# Exploring a minibinder for a bacterial DUF6810 protein

The target is a bacterial DUF6810 domain-containing protein.

Target sequence: MRKIITLFVFTILLSSCASEPEFIPIEKITEADKNYTIEDFKEIKFKQATQYDTRDLPGAISAYYGFIKNDQGKPNDYEIRFYESHISAVENGKKYAENISGENGCIKKQCSFFLENLKHRQKISEPSNVAGGAGNGIPIPKYQAYVIYGNFILLCPGYNENEALKSCTIIVKSLS

Starting binder sequence: NQFAGLSEEEKEEAKRDWREFIRMKREERREFERLYGEEEPEDAAPSEEDLREFERQAEAIDQ

Folding the sequences together gives this model.
Amino acid sequence: MRKIITLFVFTILLSSCASEPEFIPIEKITEADKNYTIEDFKEIKFKQATQYDTRDLPGAISAYYGFIKNDQGKPNDYEIRFYESHISAVENGKKYAENISGENGCIKKQCSFFLENLKHRQKISEPSNVAGGAGNGIPIPKYQAYVIYGNFILLCPGYNENEALKSCTIIVKSLS
Amino acid sequence: NQFAGLSEEEKEEAKRDWREFIRMKREERREFERLYGEEEPEDAAPSEEDLREFERQAEAIDQ
């Protein structure tokens, strides 16, 4: 008579998960092999809506507001700040980007360091349900993340940091 | 002019993209007006002048 004590090693590995790579956002601060200009962004279909006066944005040589259509065909808003070098972007621009971005970003005149077109740096946290009549959202920072890549700072839209870092990553990878 | 050198098909796509952007900004302005009413902060949402300027930029595609 067979007496097999099968101490089976539970090795049912989930083999179904091998297909789709996890999205890996770029690092928030990255050197690049060249300097960029607004023309590099126009090559990837950036539509410039406004160019900002940068007199109150230390070290910046230019700054732009505009949009790029995302993979769902919807316009995403971006702000792009150009510096003469990566070092200048980090040393002069980082704290200005931090001031107005992320969960605790400032959306009010009283706490914002750079005031040009402040109205383009906020959004409503959730779409309103105007037909069914639930509550409204609240004003939040439109840009939930930034990246510093080479000589530019990109402020990226999203309802949270993860979504905004994805938005940033897609744009930076399109530039390569 | 950021539209110089585009084909007619590319110009039509750019016009559609600008129209969608403007439509979304008008909705955003309405959302802020609903939230704040007459007490809307000066810098809360795109102004009517901003929206007219965006419309002028979209119209310039055909120039």

Every structure here is a computer model, and every effect on binding is predicted from those models rather than measured.

## 1. What does R34L do in the first helix?

Result: Predicted binding is essentially unchanged, and the starting design remains the parent sequence, on which the next variant is built.

Neither arginine nor leucine at binder position 34 keeps a consistent contact with the target, so the new hydrophobic side chain probably has nothing to bury itself against. Elsewhere, binder Gln2 meets target Lys42 and binder Glu10 forms a salt bridge with target Lys45, without evident benefit.

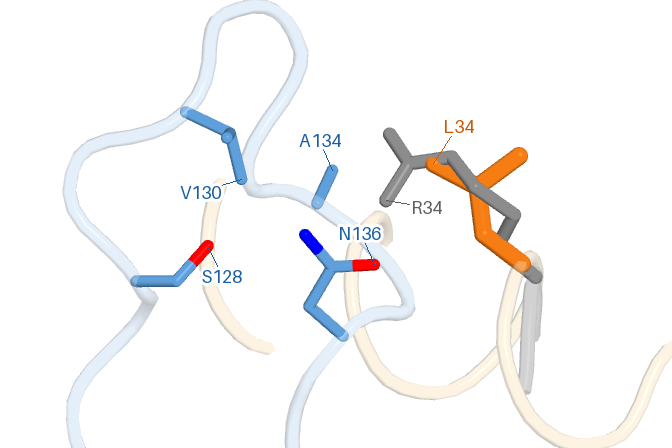
R34L with target Ser128, Val130, Ala134 and Asn136; in close-ups, the old side chain is gray, the new one orange and target residues blue. In every panel, a dashed line is a polar contact in that particular model; some don't hold up in repeat predictions, and the text doesn't count them.

## 2. How do D17N and M24Q fare together?

Result: The pair is predicted to weaken binding greatly and is dropped.

In the parent's first helix, Asp17 forms salt bridges with target Lys47 and Lys69, while Met24 rests against target Pro75. The variant cannot be placed reliably on the target. Asparagine has roughly the shape of aspartate without its charge, so lost attraction to the lysines is a plausible cause, although M24Q could also contribute.

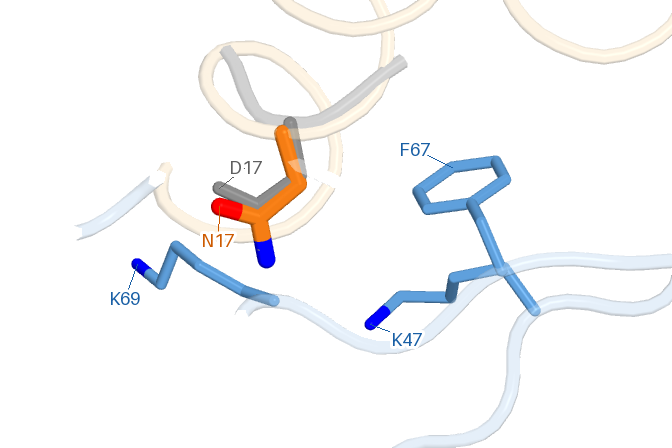
D17N, with the variant overlaid on the parent's pose, beside target Lys47, Phe67 and Lys69.

## 3. What follows from E31D and F32H?

Result: Predicted binding stays about level, and neither replacement is kept.

In the binder's first helix, Phe32 lies against target Gln122, Lys123, Ile124 and Pro139. The smaller, more polar His32 keeps the Ile124 contact and hydrogen-bonds to Gln122. Binder Asp31 also settles against Ile124, which Glu31 only grazes. Meanwhile, binder Trp18 loses contact with target Gln48, and binder Asp43 loses its hydrogen bond to Gln122. These gains and losses may cancel.

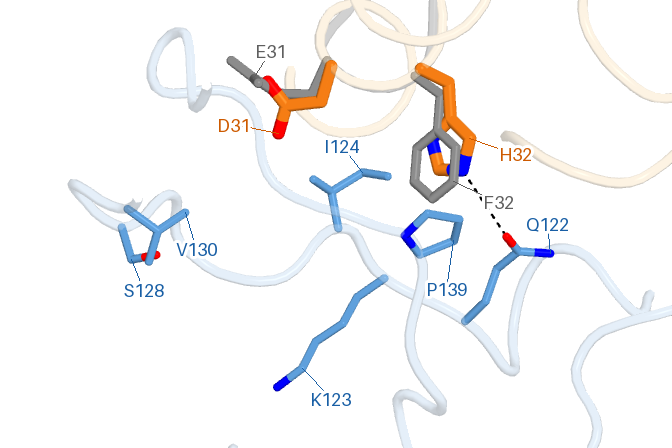
F32H and E31D with target Gln122, Lys123, Ile124 and Pro139.

## 4. Does D43E matter in the loop between the helices?

Result: The replacement makes no clear difference to predicted binding, so the parent sequence stands.

Binder Asp43 uses its backbone to hydrogen-bond with target Gln122 and the backbone of target Lys119. Glu43 keeps the first bond, loses the second and leans on target Leu118. A residue that works through its backbone may be fairly indifferent to its side chain.

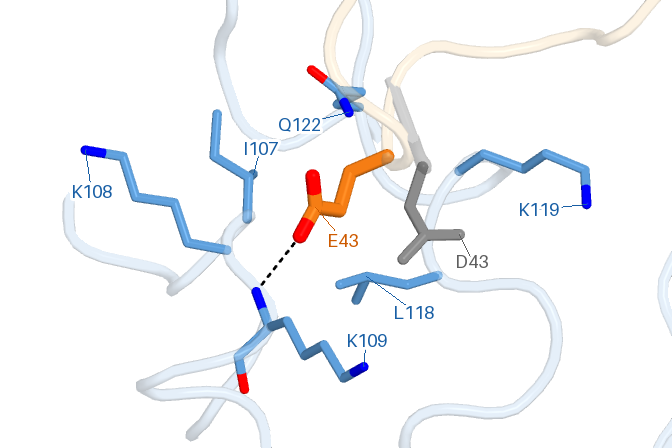
D43E with target Lys109, Leu118, Lys119 and Gln122.

## 5. What happens with E13L?

Result: Predicted binding is sharply reduced, and Glu13 stays.

Glu13, in the binder's first helix, makes a salt bridge with target Lys69. Leucine cannot pair with a charge, and the variant has no dependable modelled placement. Because this replacement comes alone, it suggests more directly than round 2 that acidic side chains suit this lysine-rich part of the target.

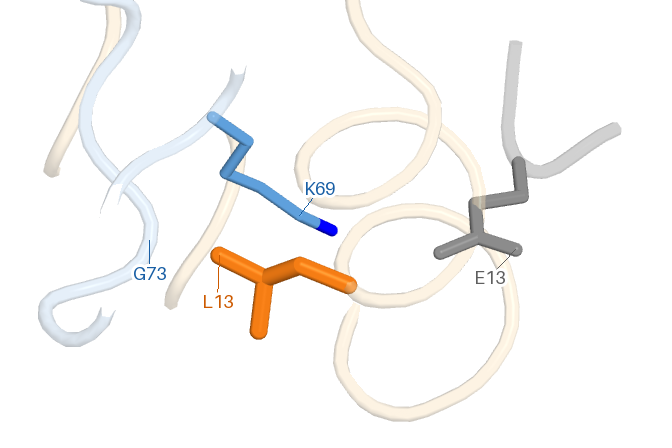
E13L, with the variant overlaid on the parent's pose, beside target Lys69 and Gly73.

## 6. What comes of combining M24E and Q57L?

Result: Together they are predicted to strengthen binding, and both enter the parent sequence.

Binder Glu24 rests on target Pro75 as methionine does, while bringing a negative charge near target Lys74. In the binder's second helix, Gln57 hydrogen-bonds to the backbone of target Ala49, whereas Leu57 makes a nonpolar contact with that residue. Binder Asp17 also gains contact with target Phe67. Better charge matching, hydrophobic burial or both could explain the gain, and this round cannot separate them.

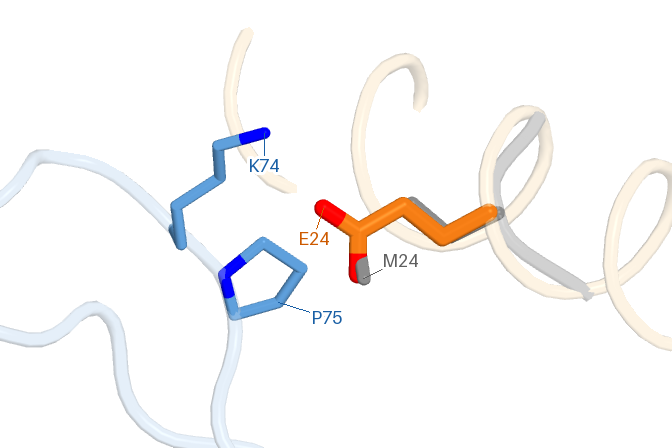
M24E with target Lys74 and Pro75.

## 7. How does the complex respond to D17Y?

Result: D17Y is predicted to destabilize the complex severely and is discarded.

Binder Asp17 sits against target Phe67 and Lys69, forming a salt bridge with the lysine. In the variant, the binder adopts a different pose, with Tyr17 touching target Lys119 and Pro139 and hydrogen-bonding to target Gln122. A bulky, neutral ring apparently cannot fill the small acid's role, and its contacts elsewhere do not compensate.

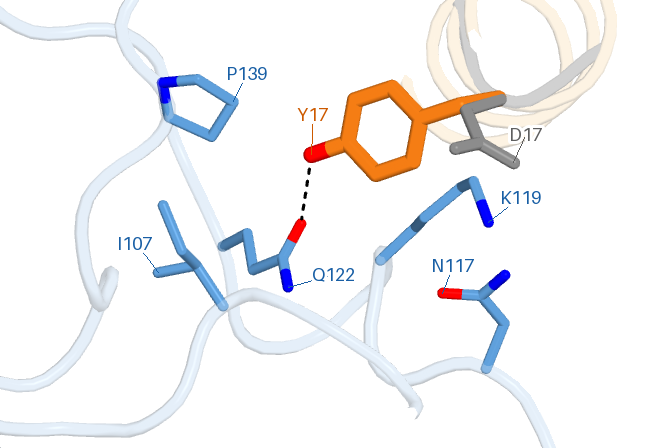
D17Y, with the parent overlaid on the variant's pose, beside target Lys119, Gln122 and Pro139.

## 8. What if Q2E accompanies D17Y?

Result: This variant is far inferior by the score, and neither replacement is retained.

Gln2, in the binder's opening loop, hydrogen-bonds to the backbone of target Gln48. Glutamate adds a negative charge there, while tyrosine removes the one that pairs with target Lys69. No trustworthy pose emerges, so the new contacts are unknown. D17Y is damaging enough alone that little can be concluded about Q2E.

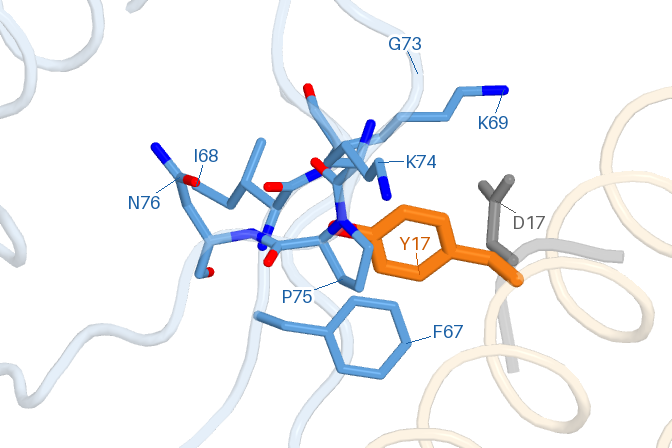
D17Y, with the variant overlaid on the parent's pose, beside target Phe67, Lys69 and Pro75.

## 9. What does F3Y do in the opening loop?

Result: Predicted binding is improved, and Tyr3 joins Glu24 and Leu57 in the parent sequence.

Binder Phe3 has no lasting contact with the target, but Tyr3 lies against target Lys47. Next door, binder Gln2 now touches target Lys42 and hydrogen-bonds to the backbone of target Phe46. Tyrosine keeps the aromatic ring and adds a hydroxyl, which may suit this polar surface and help the loop settle on it.

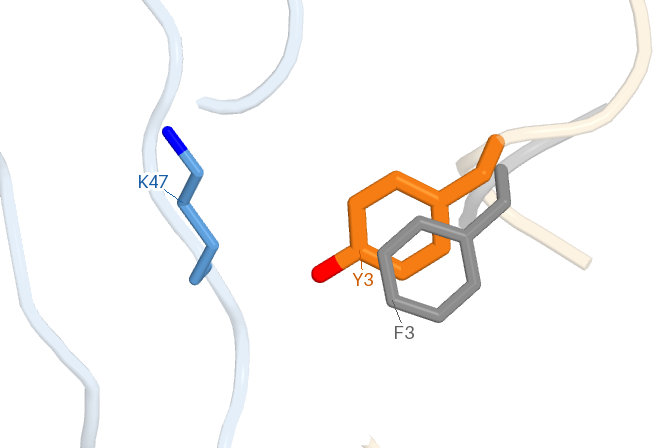
F3Y with target Lys47.

## 10. What is the effect of A4D with D43R?

Result: The variant is about equal to the parent by the score and is set aside.

Binder position 4, in the opening loop, has no regular target partner as either alanine or aspartate. Binder Arg43 gives up Asp43's contact with target Leu118 and its backbone hydrogen bond to target Gln122, while binder Glu31 gains contact with target Ile124. Tolerance of a charge reversal suggests that position 43 contributes little.

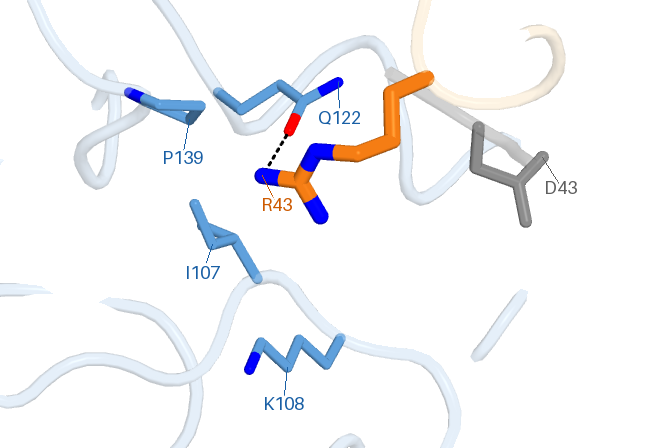
D43R, with the parent overlaid on the variant's pose, beside target Ile107, Lys108, Gln122 and Pro139.

## 11. Does removing a hydroxyl with Y36F make a difference?

Result: Predicted binding is effectively unchanged, so Tyr36 remains.

Either ring at this position in the binder's first helix rests against target Pro139, suggesting that the contact does not need the hydroxyl. Aromatic faces often pair well with proline rings. The neighboring binder residue Leu35 loses its own contact with Pro139, at no apparent net cost.

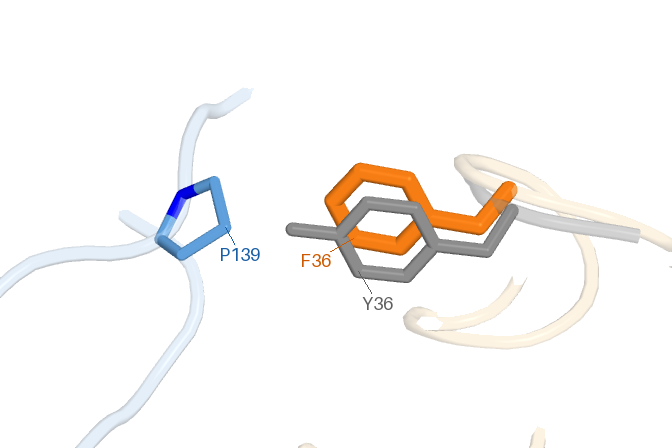
Y36F with target Pro139.

## 12. How does A44T fare in the connecting loop?

Result: The complex is predicted to be about as stable as before, and Ala44 is retained.

Both alanine and threonine at binder position 44 only brush target Lys119 and Gln122. Threonine offers extra bulk and a hydroxyl, but neither appears to find a useful partner.

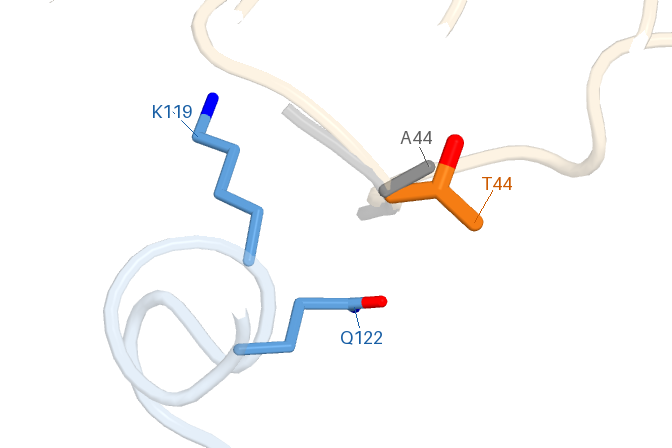
A44T with target Lys119 and Gln122.

## 13. What does shortening a side chain with E24D do?

Result: There is no clear shift in predicted binding, and the parent sequence keeps Glu24.

Binder Glu24 lies against target Pro75, while Asp24, one methylene shorter, hardly reaches it. Close packing at this position therefore seems dispensable. The negative charge they share may matter more, although no round isolates its effect.

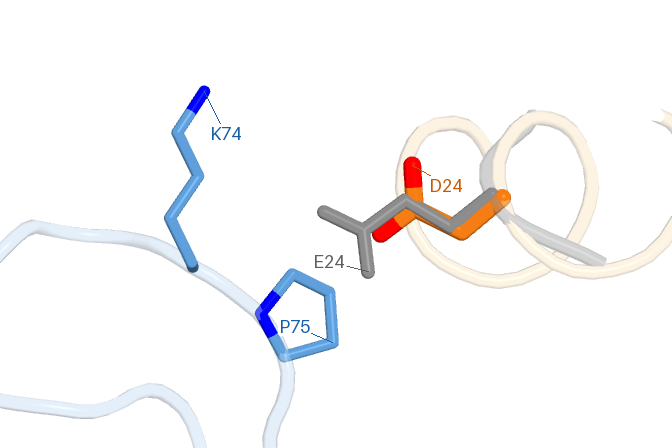
E24D with target Lys74 and Pro75.

## 14. What happens when A45G is paired with F54Y?

Result: Predicted binding holds roughly steady, and neither replacement is carried forward.

In the binder's connecting loop, Ala45 skims target Lys119, and Gly45 skims both Lys119 and target Gln122. In the second helix, Tyr54 sits on target Ala49 just as Phe54 does. Binder Tyr3 loses its contact with target Lys47, which cautions against attributing the gain in round 9 to that contact alone.

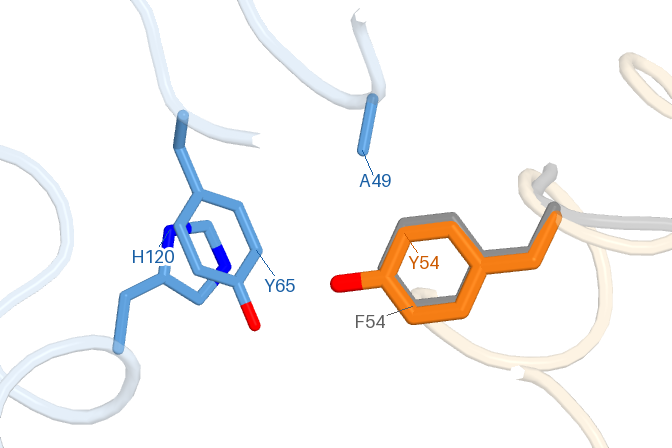
F54Y with target Ala49, Tyr65 and His120.

## 15. What is the effect of F21Q in the first helix?

Result: F21Q is predicted to weaken binding drastically, so Phe21 stays.

Binder Phe21 nestles against target Tyr65, Phe67 and Pro75, a cluster of rings well suited to an aromatic partner. With glutamine there, the binder finds no convincing position on the target. A flexible, polar amide probably cannot cover this hydrophobic patch, which points to Phe21 as an anchor.

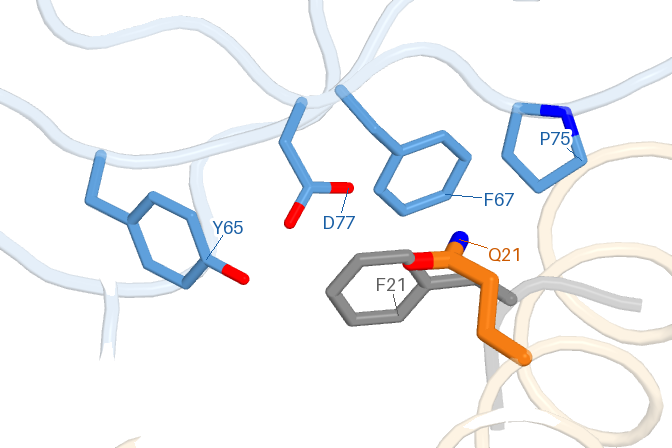
F21Q, with the variant overlaid on the parent's pose, beside target Tyr65, Phe67, Pro75 and Asp77.

## 16. How do D17W and D43Q act together?

Result: Predicted binding is reduced, and the pair is rejected.

Binder Asp17 touches target Phe67 and forms salt bridges with target Lys47 and Lys69. The variant docks differently, placing Trp17 against target Lys119, Ile124 and Pro139. Binder position 43 leaves target Leu118 and Gln122, with Gln43 hydrogen-bonding to target Lys123 and contacting target Gly158 and Tyr159. The resemblance to round 7 makes the loss of Asp17 the likelier cause, though neither replacement is tested alone.

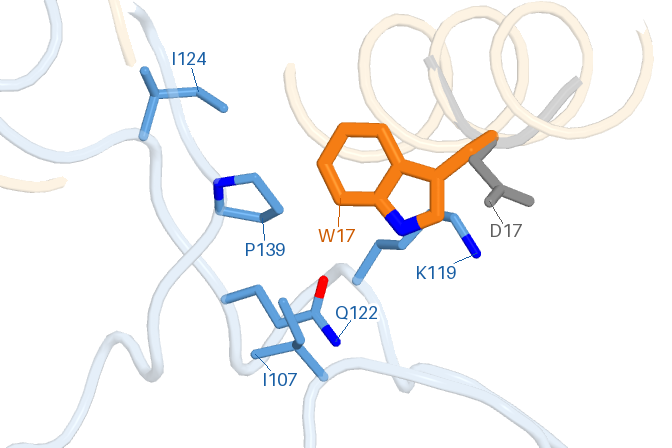
D17W, with the parent overlaid on the variant's pose, beside target Lys119, Ile124 and Pro139.

## 17. What does E42D change in the connecting loop?

Result: Variant and parent are comparable by the score, so Glu42 is kept.

Binder Glu42 makes only glancing contact with target Lys109, and the shorter Asp42 has no persistent partner. So marginal an interaction probably offers little to lose, even between opposite charges.

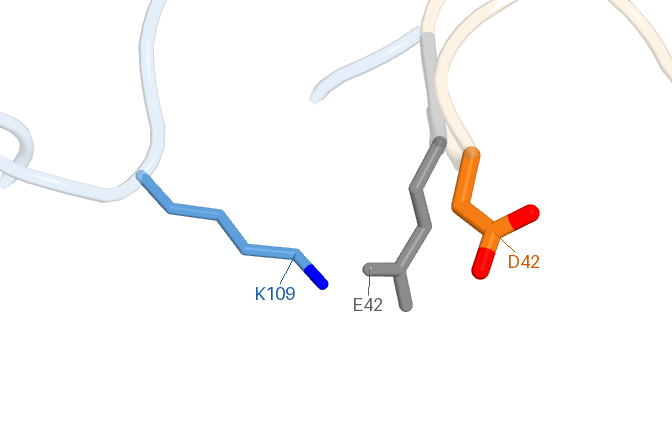
E42D with target Lys109.

## What this target wants from a binder

The best design carries F3Y, M24E and Q57L. Its predicted binding is greatly improved over the start, and its interface is modelled with confidence.

Final binder sequence: NQYAGLSEEEKEEAKRDWREFIREKREERREFERLYGEEEPEDAAPSEEDLREFERLAEAIDQ

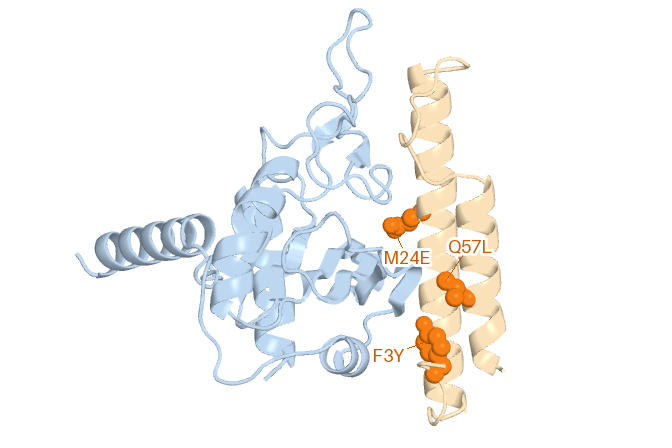
The whole final complex, with the target pale blue, the binder pale orange and side chains that differ from the start as orange spheres.

Above all, the predictions favor a small acid beside an aromatic anchor in the binder's first helix. Asp17 pairs with target Lys47 and Lys69, and Phe21, one turn along, covers target Tyr65, Phe67 and Pro75. Glutamate is also favored over leucine at binder position 13, although its initial salt bridge is not among the final contacts.

Around this core, the predictions favor tyrosine at binder position 3, near target Lys47, and the combination of an acid at position 24, near target Pro75, with Leu57 against target Ala49. Rings serve at binder positions 32, 36 and 54, with some latitude: His32, Phe36 and Tyr54 all appear in tolerated variants.

Other contacts look useful but go untested. Binder Trp18 lies across target Lys47, Gln48, Ala49 and Phe67, while binder Lys25 and Asp50 form salt bridges with target Asp77 and Lys119, respectively.

The models argue against a bulky, neutral ring at binder position 17, a polar amide at 21 and a hydrophobic replacement at 13. The replacements tried at positions 4, 34 and 42 to 45 bring no predicted gain, so the priority is to preserve the acids facing the target's lysines and the ring covering its aromatic patch.